Sequence changes in a minibinder against Mini-ribonuclease 3

The target is Mini-ribonuclease 3 from a Clostridia bacterium.

Target sequence: MENKEINSLSPLVWAYLGDAVFELMVRAHLVRQGWQKLEDLHRQTTALVNAGAQADLLQSLHGFLSVDEEDLVRRGRNMKSQVPKNISMGEYRLSTGFEALLGYLYLSGKQERLAEIFAYLLEVRGHEK

Starting binder sequence: MSELERRFWALLRRLFRLSRELDPNDEEQMRRIRAVAREIEAVLEEMERSGDPRYETIADVAFFAFALEAISVWLKRNR

The two are predicted to dock like this:
């Protein structure tokens, strides 16, 4: 997909794909951790992919992202959308910004950068425990 | 950054480049992709064996990256 086509998409479409990209990161991580029961995998996945968890991860990326990547996040954060009742507006917008970043990187073929971000997030989350 | 981790990132960059440029009907290109994947696995095994403190992180990244690459290759072969 060419950059012109990607840039014509709504940042909500970027976030739509970014949701799947991040879910793959999380599920790959959990399978490697040795979880054996599917109900435990689903429960742990939900705990890591929810809007609050994503908002926290986005905050930890400050200083790691480029100026252009921060702009992608800002575009996702600024989109108007329905906010689920059990999620704060601020957390939802941050999570949309996080997913928009990942979705844009995926669409633009920046797989190396996705891998770098994943490595960074794994180290930050490991130190927070 | 360890020498092994630097080699991992270099190989991963090569893997993604080869996958982006892939003609799935070119068996030589497919052999090169598979060869790079095997080199990545060898680096991971050495990181684990030597107790590299970055092993768990890099192994997670590799698992994720291989999933992305497999999807990309499959889509090209089934167009």
């Amino acid at each position: 997909m060419e950059n012109k086509e990607i840039n014509s998409l709504s940042p909500l479409v970027w976030a739509y794909l970014g949701d799947a990209v991040f879910e793959l990161m999380v599920r790959a991580h959990l399978v490697r951790q040795g979880w054996q029961k599917l109900e435990d995998l689903h429960r742990q996945t939900t705990a890591l992919v929810n809007a609050g968890a994503q908002a926290d991860l986005l905050q930890s990326l400050h200083g790691f992202l480029s100026v252009d990547e921060e702009d992608l996040v800002r575009r996702g954060r600024n989109m108007k959308s329905q906010v689920p009742k059990n999620i704060s507006m601020g957390e939802y917008r941050l999570s949309t910004g996080f997913e928009a970043l990942l979705g844009y990187l995926y669409l633009s073929g920046k797989q190396e950068r996705l891998a770098e971000i994943f490595a960074y997030l794994l180290e930050v989350r490991g130190h927070e425990k | 950054m360890s020498e092994l981790e630097r080699r991992f990132w270099a190989l991963l960059r090569r893997l993604f480049r080869l996958s982006r440029e892939l003609d799935p009907n070119d068996e030589e290109q497919m052999r090169r992709i598979r060869a790079v994947a095997r080199e990545i696995e060898a680096v991971l095994e050495e990181m684990e064996r030597s107790g590299d403190p970055r092993y768990e992180t890099i192994a997670d990244v590799a698992f994720f990256a291989f999933a992305l690459e497999a999807i990309s290759v499959w889509l090209k072969r089934n167009r």

All structures and binding effects described here are computed, and however reasonable they seem, none has been measured.

Variant 1. A59P changes an alanine in helix 3 of the starting binder that grazes target Arg32. The result is a large predicted loss. Proline still grazes Arg32, but binder Glu56 loses its salt bridge and backbone hydrogen bond to that residue, and binder Arg54 loses its salt bridge to target Glu123. Proline lacks a backbone NH and probably distorts this stretch of helix.

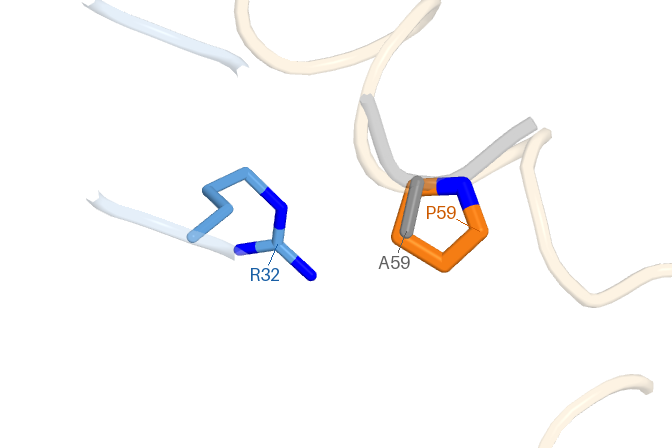
A59P beside target Arg32, with the old side chain gray, the new one orange and target residues blue. Dashes in these pictures mark polar contacts in a single prediction; some don't hold up in repeat predictions, and the text doesn't count them.

Variant 2. In F16W+R20V+R54E, binder Phe16 starts against target Gln111 and Glu112, Arg20 brushes target Gly109 and Gln111, and Arg54 pairs with target Glu123. The modelled interface deteriorates sharply. Trp16 retains only Gln111, Val20 makes no lasting contact, and Glu54 places a negative charge near Glu123. Repulsion is a likely contributor, although the changes are not separated.

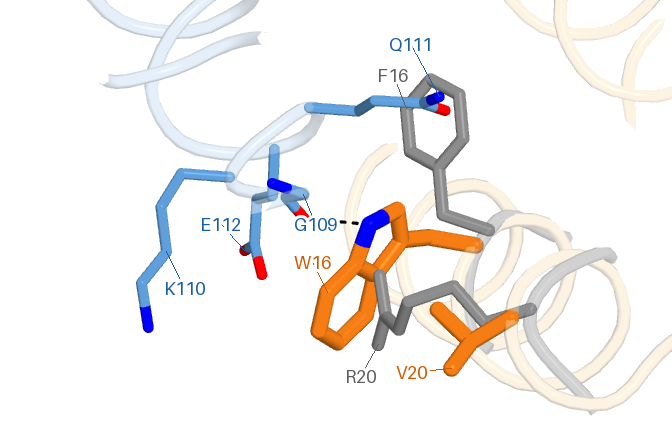
F16W and R20V with target Gly109, Lys110, Gln111 and Glu112.

Variant 3. R20Q+F63L replaces the binder's helix 1 arginine near target Gly109 and Gln111, and its helix 3 phenylalanine resting on target Ala28 and Arg32. The pair is predicted to boost binding and becomes the parent sequence. Gln20 hydrogen-bonds to Gln111 and the Gly109 backbone, while Leu63 keeps the phenylalanine's partners. Binder Val61 and Phe64 now reach target Phe118 and Val21, respectively. The new polar bonds, a closer fit around the smaller leucine, or both could account for the gain.

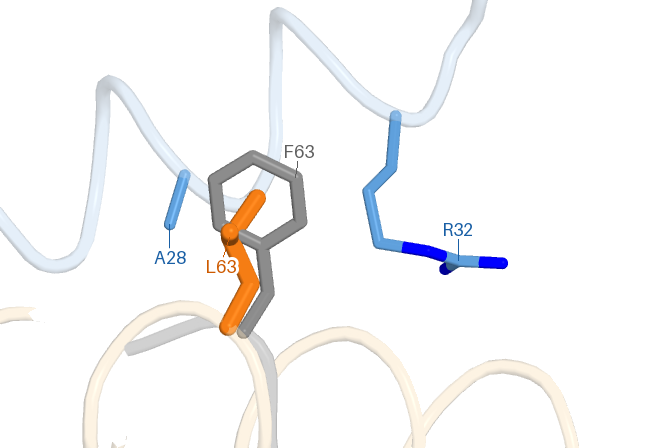
F63L with target Ala28 and Arg32.

Variant 4. W9H+L63F+F64M alters binder Trp9, which covers target Ala115, Glu116 and Ala119; Leu63, on target Ala28 and Arg32; and Phe64, on target Val21, Leu24, Met25, Leu114 and Phe118. A large predicted loss follows, and the binder cannot be placed reliably. Since the starting design docks with Phe63, suspicion falls mainly on giving up the large hydrophobic rings at positions 9 and 64.

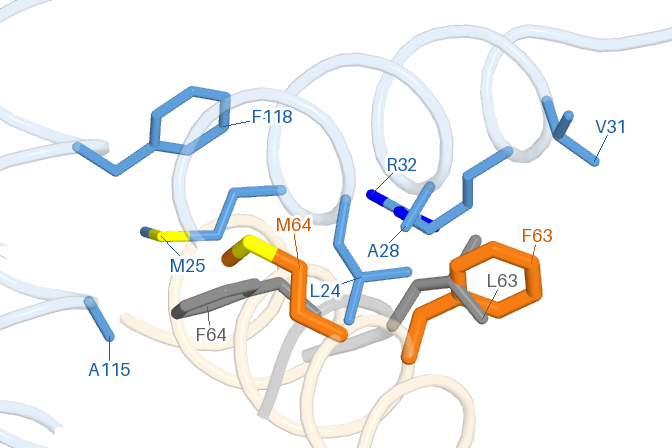
F64M and L63F with target residues including Leu24, Met25, Ala28, Arg32 and Phe118.

Variant 5. R54K keeps the positive charge of the binder residue that forms a salt bridge with target Glu123. It is predicted to diminish binding greatly. Lys54 has no steady partner, and binder Val61 leaves target Phe118. Charge alone appears insufficient: arginine's longer reach and branched guanidinium group probably suit this carboxylate better.

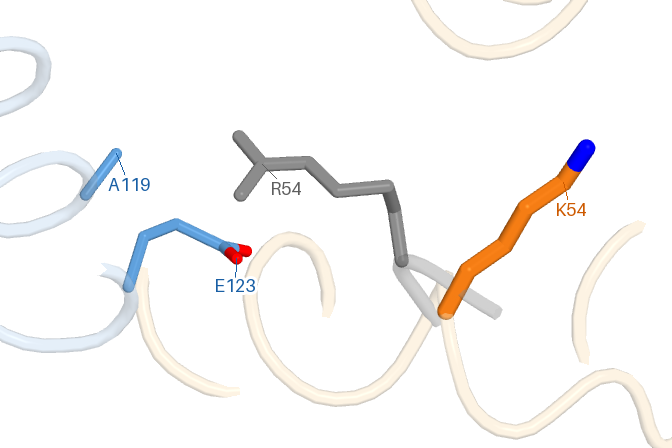
R54K with target Ala119 and Glu123.

Variant 6. A59G removes the binder methyl group that lies against target Arg32 in the parent sequence. The modelled interface deteriorates severely, leaving the binding position uncertain. Glycine both gives up that packing and makes the backbone more flexible, which may loosen helix 3.

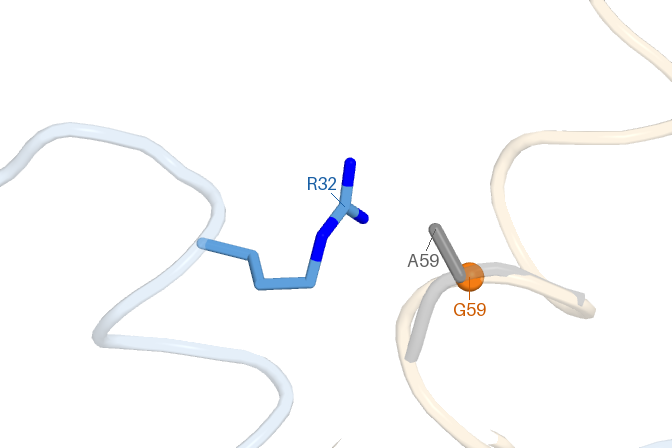
A59G near target Arg32, with the variant overlaid on the parent's pose.

Variant 7. L15Y+R34E+S72D makes a change in each binder helix, at residues with no steady contact with the target. There is a predicted gain, and all three changes enter the parent sequence. The new side chains make no lasting target contact either, and binder Gln20 loses its hydrogen bond to target Gln111. The contacts do not explain the gain; an effect on the binder's fold or overall charge is possible.

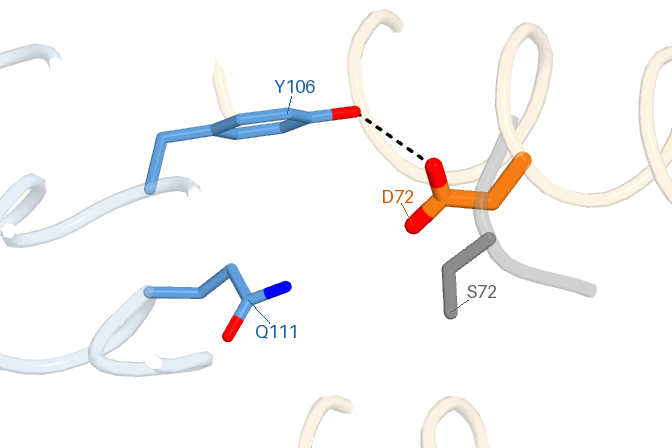
S72D with target Tyr106 and Gln111.

Variant 8. Q20R+R54K+L63F changes binder Gln20, bonded to the backbone of target Gly109; Arg54, paired with target Glu123; and Leu63, against target Ala28 and Arg32. Binding is predicted to diminish greatly. Arg20 merely grazes Gly109, Lys54 has no stable partner, and Phe63 keeps the leucine's contacts. Binder Glu56 also loses its backbone hydrogen bond to Arg32. Given variant 5, the lysine could be enough to explain the loss.

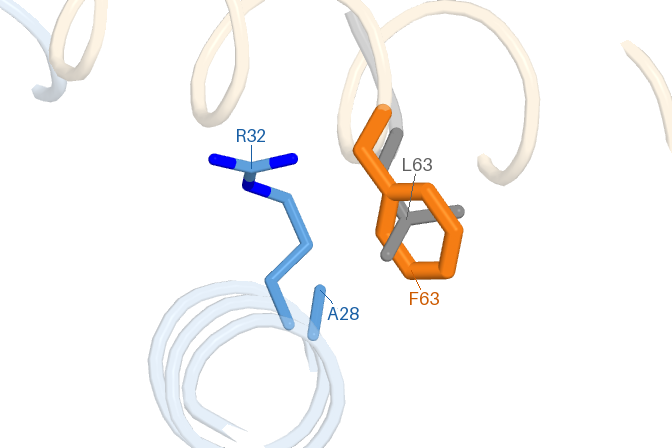
L63F with target Ala28 and Arg32.

Variant 9. E56S+T57I+A67Q lies wholly in helix 3, where binder Glu56 holds target Arg32 by a salt bridge and a backbone hydrogen bond, Thr57 sits on target Ala119 and Leu122, and Ala67 meets target Leu24. The predicted loss is large, with no dependable docking. Serine cannot supply the salt bridge, and glutamine brings a larger, polar group to a hydrophobic contact, but the individual effects are unresolved.

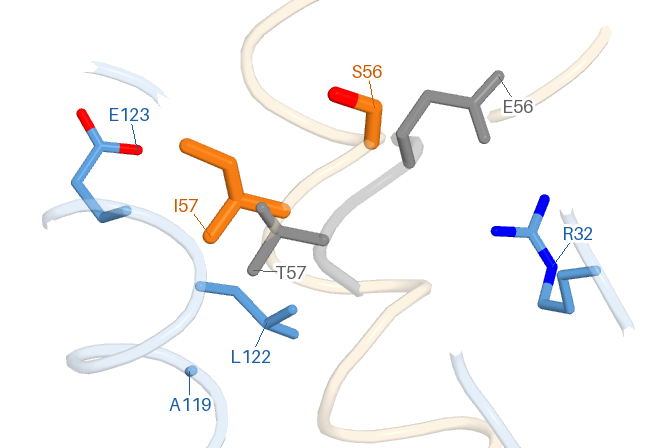
T57I and E56S with target Arg32, Ala119, Leu122 and Glu123, with the variant overlaid on the parent's pose.

Variant 10. Q20E+Y55R+L63F replaces binder Gln20, bonded to target Gly109; Tyr55, in light contact with target Arg32; and Leu63, on target Ala28 and Arg32. The modelled interface deteriorates. Neither Glu20 nor Arg55 holds on to the target, and although Phe63 keeps the leucine's partners, binder Phe64 loses target Val21. Glutamate normally cannot donate a hydrogen bond to a backbone carbonyl as glutamine can, which may contribute.

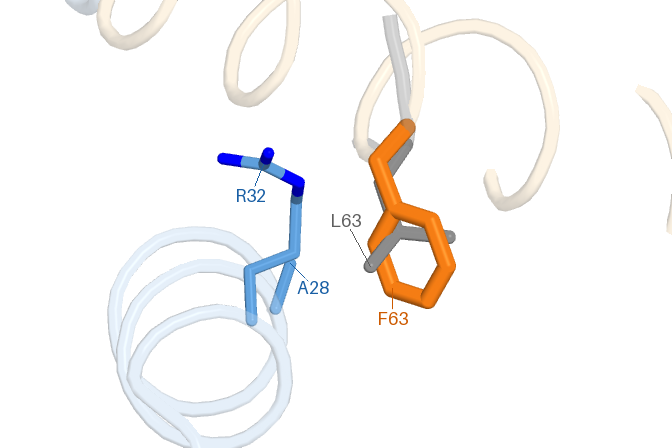
L63F beside target Ala28 and Arg32.

Variant 11. F16L+D60E changes binder Phe16, on target Gln111 and Glu112, and Asp60, which hydrogen-bonds to target His29, forms a salt bridge with target Arg32 and lies against target Phe118 and Leu122. Together they give a large predicted loss. Leu16 keeps the same partners. Glu60 retains His29 and adds a hydrogen bond to target Gln33, but the salt bridge disappears, as does the backbone bond from binder Glu56 to Arg32. The longer acid may disturb this network, though the smaller side chain at position 16 could also matter.

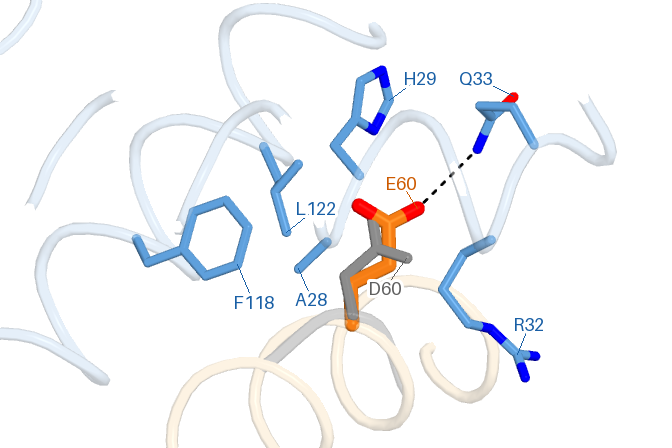
D60E with target residues including His29, Arg32, Gln33, Phe118 and Leu122.

Variant 12. L12Y+R54K enlarges a binder leucine in helix 1 that skims target Ala115 and replaces the arginine paired with target Glu123. Predicted binding diminishes steeply, and no trustworthy arrangement of the complex emerges. Tyrosine may crowd the interface, but R54K is already very costly alone, so little can be concluded about position 12.

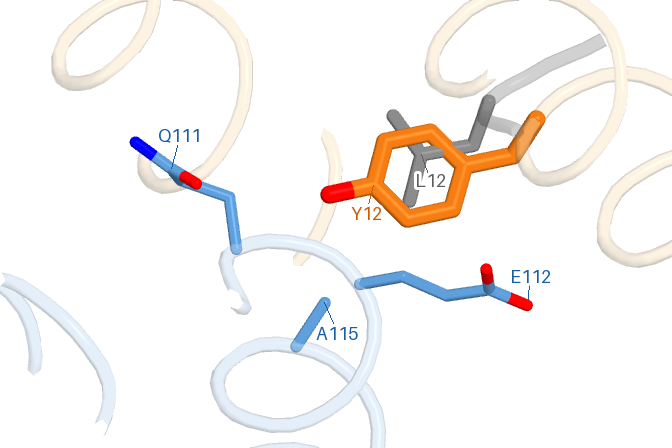
L12Y with target Gln111, Glu112 and Ala115.

Variant 13. A59G is applied to the present parent sequence, in which binder Ala59 still rests on target Arg32. The predicted loss is again large. This time the contacts can be read: glycine only brushes Arg32, binder Glu56 loses its bonds to that residue, and binder Arg54 separates from target Glu123. A new hydrogen bond from binder Asp72 to target Gln111 does not compensate. Proline breaks the same bonds in variant 1, suggesting that alanine supports the local helix geometry.

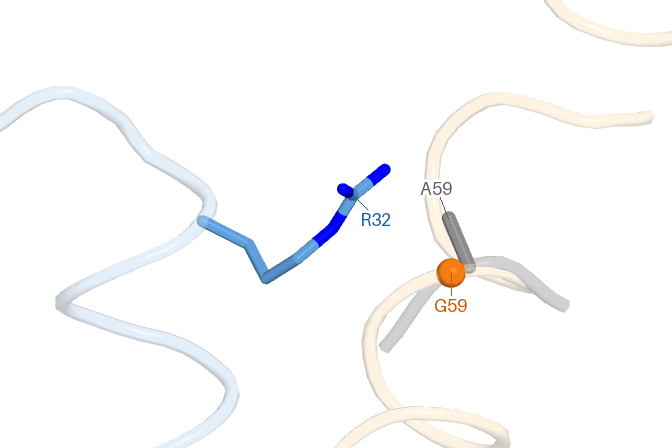
A59G beside target Arg32.

Variant 14. V61Y+F64S+A67M changes binder Val61, against target Ala115 and Ala119; Phe64, on the target's hydrophobic patch around Leu24, Met25 and Phe118; and Ala67, beside target Leu24. The modelled interface deteriorates drastically, and the binder's placement is unreliable. Serine probably leaves the patch uncovered, while tyrosine and methionine may be too bulky for sites that held small side chains.

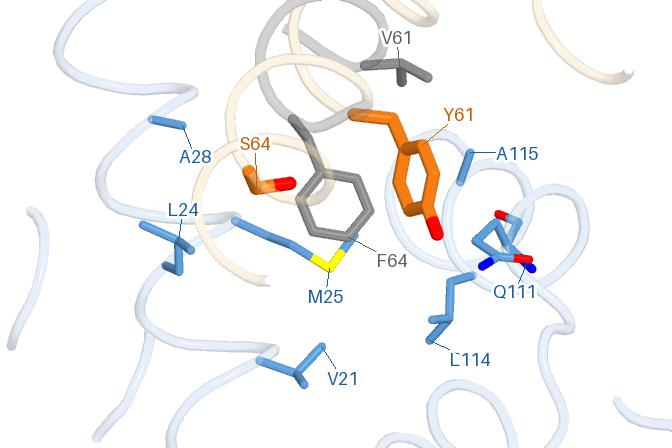
F64S and V61Y with target residues including Val21, Leu24, Met25, Leu114 and Ala115.

Variant 15. E69V replaces a binder glutamate in helix 3 that has no lasting contact with the target. This single change is predicted to boost binding and is carried into the parent sequence. Val69 also stays clear of the target, but binder Gln20 regains its hydrogen bond to target Gln111. The effect is presumably indirect, perhaps through packing within the binder, and the contacts do not establish its cause.

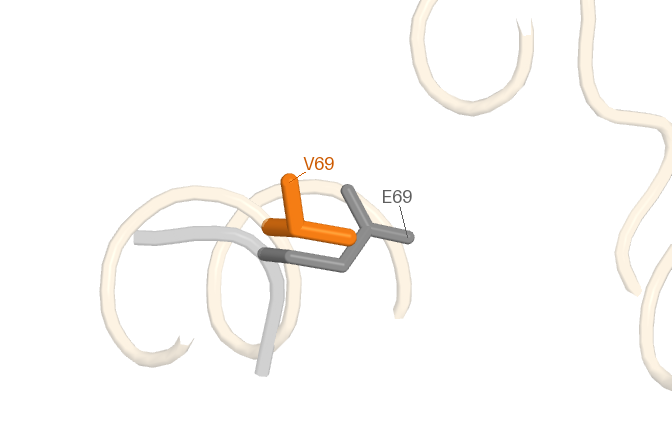
E69V, with no target residue close enough to be drawn.

Variant 16. A59T+F64N+A67F replaces binder Ala59, on target Arg32; Phe64, on target Leu24, Met25, Leu114 and Phe118; and Ala67, on target Leu24. The outcome is a large predicted loss, without a well-defined docked position. Asparagine is poorly suited to a hydrophobic patch, threonine favors helices less than alanine, and phenylalanine may crowd Leu24. Any of these could contribute.

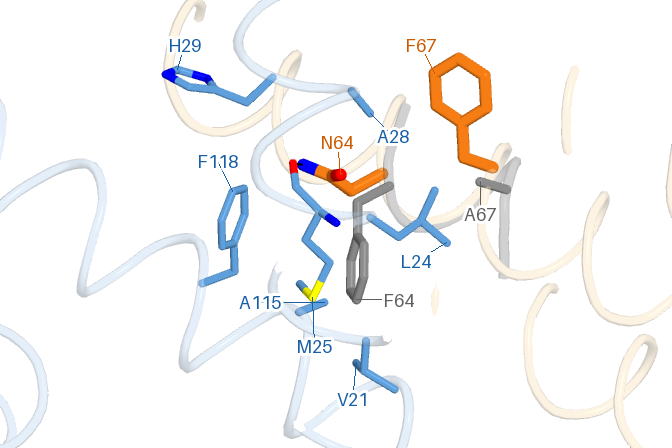
F64N and A67F with target residues including Val21, Leu24, Met25, Ala28 and Phe118.

The best design is variant 15, which carries L15Y+R20Q+R34E+F63L+E69V+S72D. It has a confidently modelled interface and a large predicted gain over the starting binder.

Final binder sequence: MSELERRFWALLRRYFRLSQELDPNDEEQMRRIEAVAREIEAVLEEMERSGDPRYETIADVALFAFALVAIDVWLKRNR

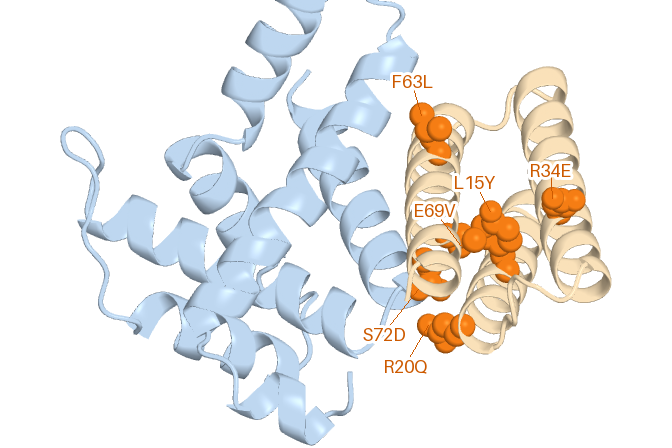
The whole final complex, with the target pale blue, the binder pale orange and side chains that differ from the start shown as orange spheres.

The predictions favor a binder that lays helix 3 across the target's hydrophobic patch, with Phe64 covering target Leu24, Met25, Leu114 and Phe118. Small or aliphatic binder side chains surround it: Val61, Leu63, Ala67 and Leu68. Every variant replacing Phe64 or enlarging Ala67 fares much worse in the models, though always alongside other changes.

At the polar end of this helix, the predictions favor Arg54 opposite target Glu123, with Thr57 also bonding to that glutamate, Glu56 and Asp60 opposite target Arg32, and Asp60 bonded to target His29. The clearest evidence comes from single changes, which argue against lysine at binder position 54 and against glycine or proline in place of Ala59.

On helix 1, the favored design keeps binder Trp9 over target Ala115, Glu116 and Ala119, Arg13 paired with target Glu112, and Phe16 against target Gln111 and Glu112. The neutral amide of binder Gln20 suits target Gly109 and Gln111, although its benefit is never separated from that of Leu63. The remaining predicted gains come from changes outside the contact surface, so the models favor preserving these anchors while varying positions that do not touch the target.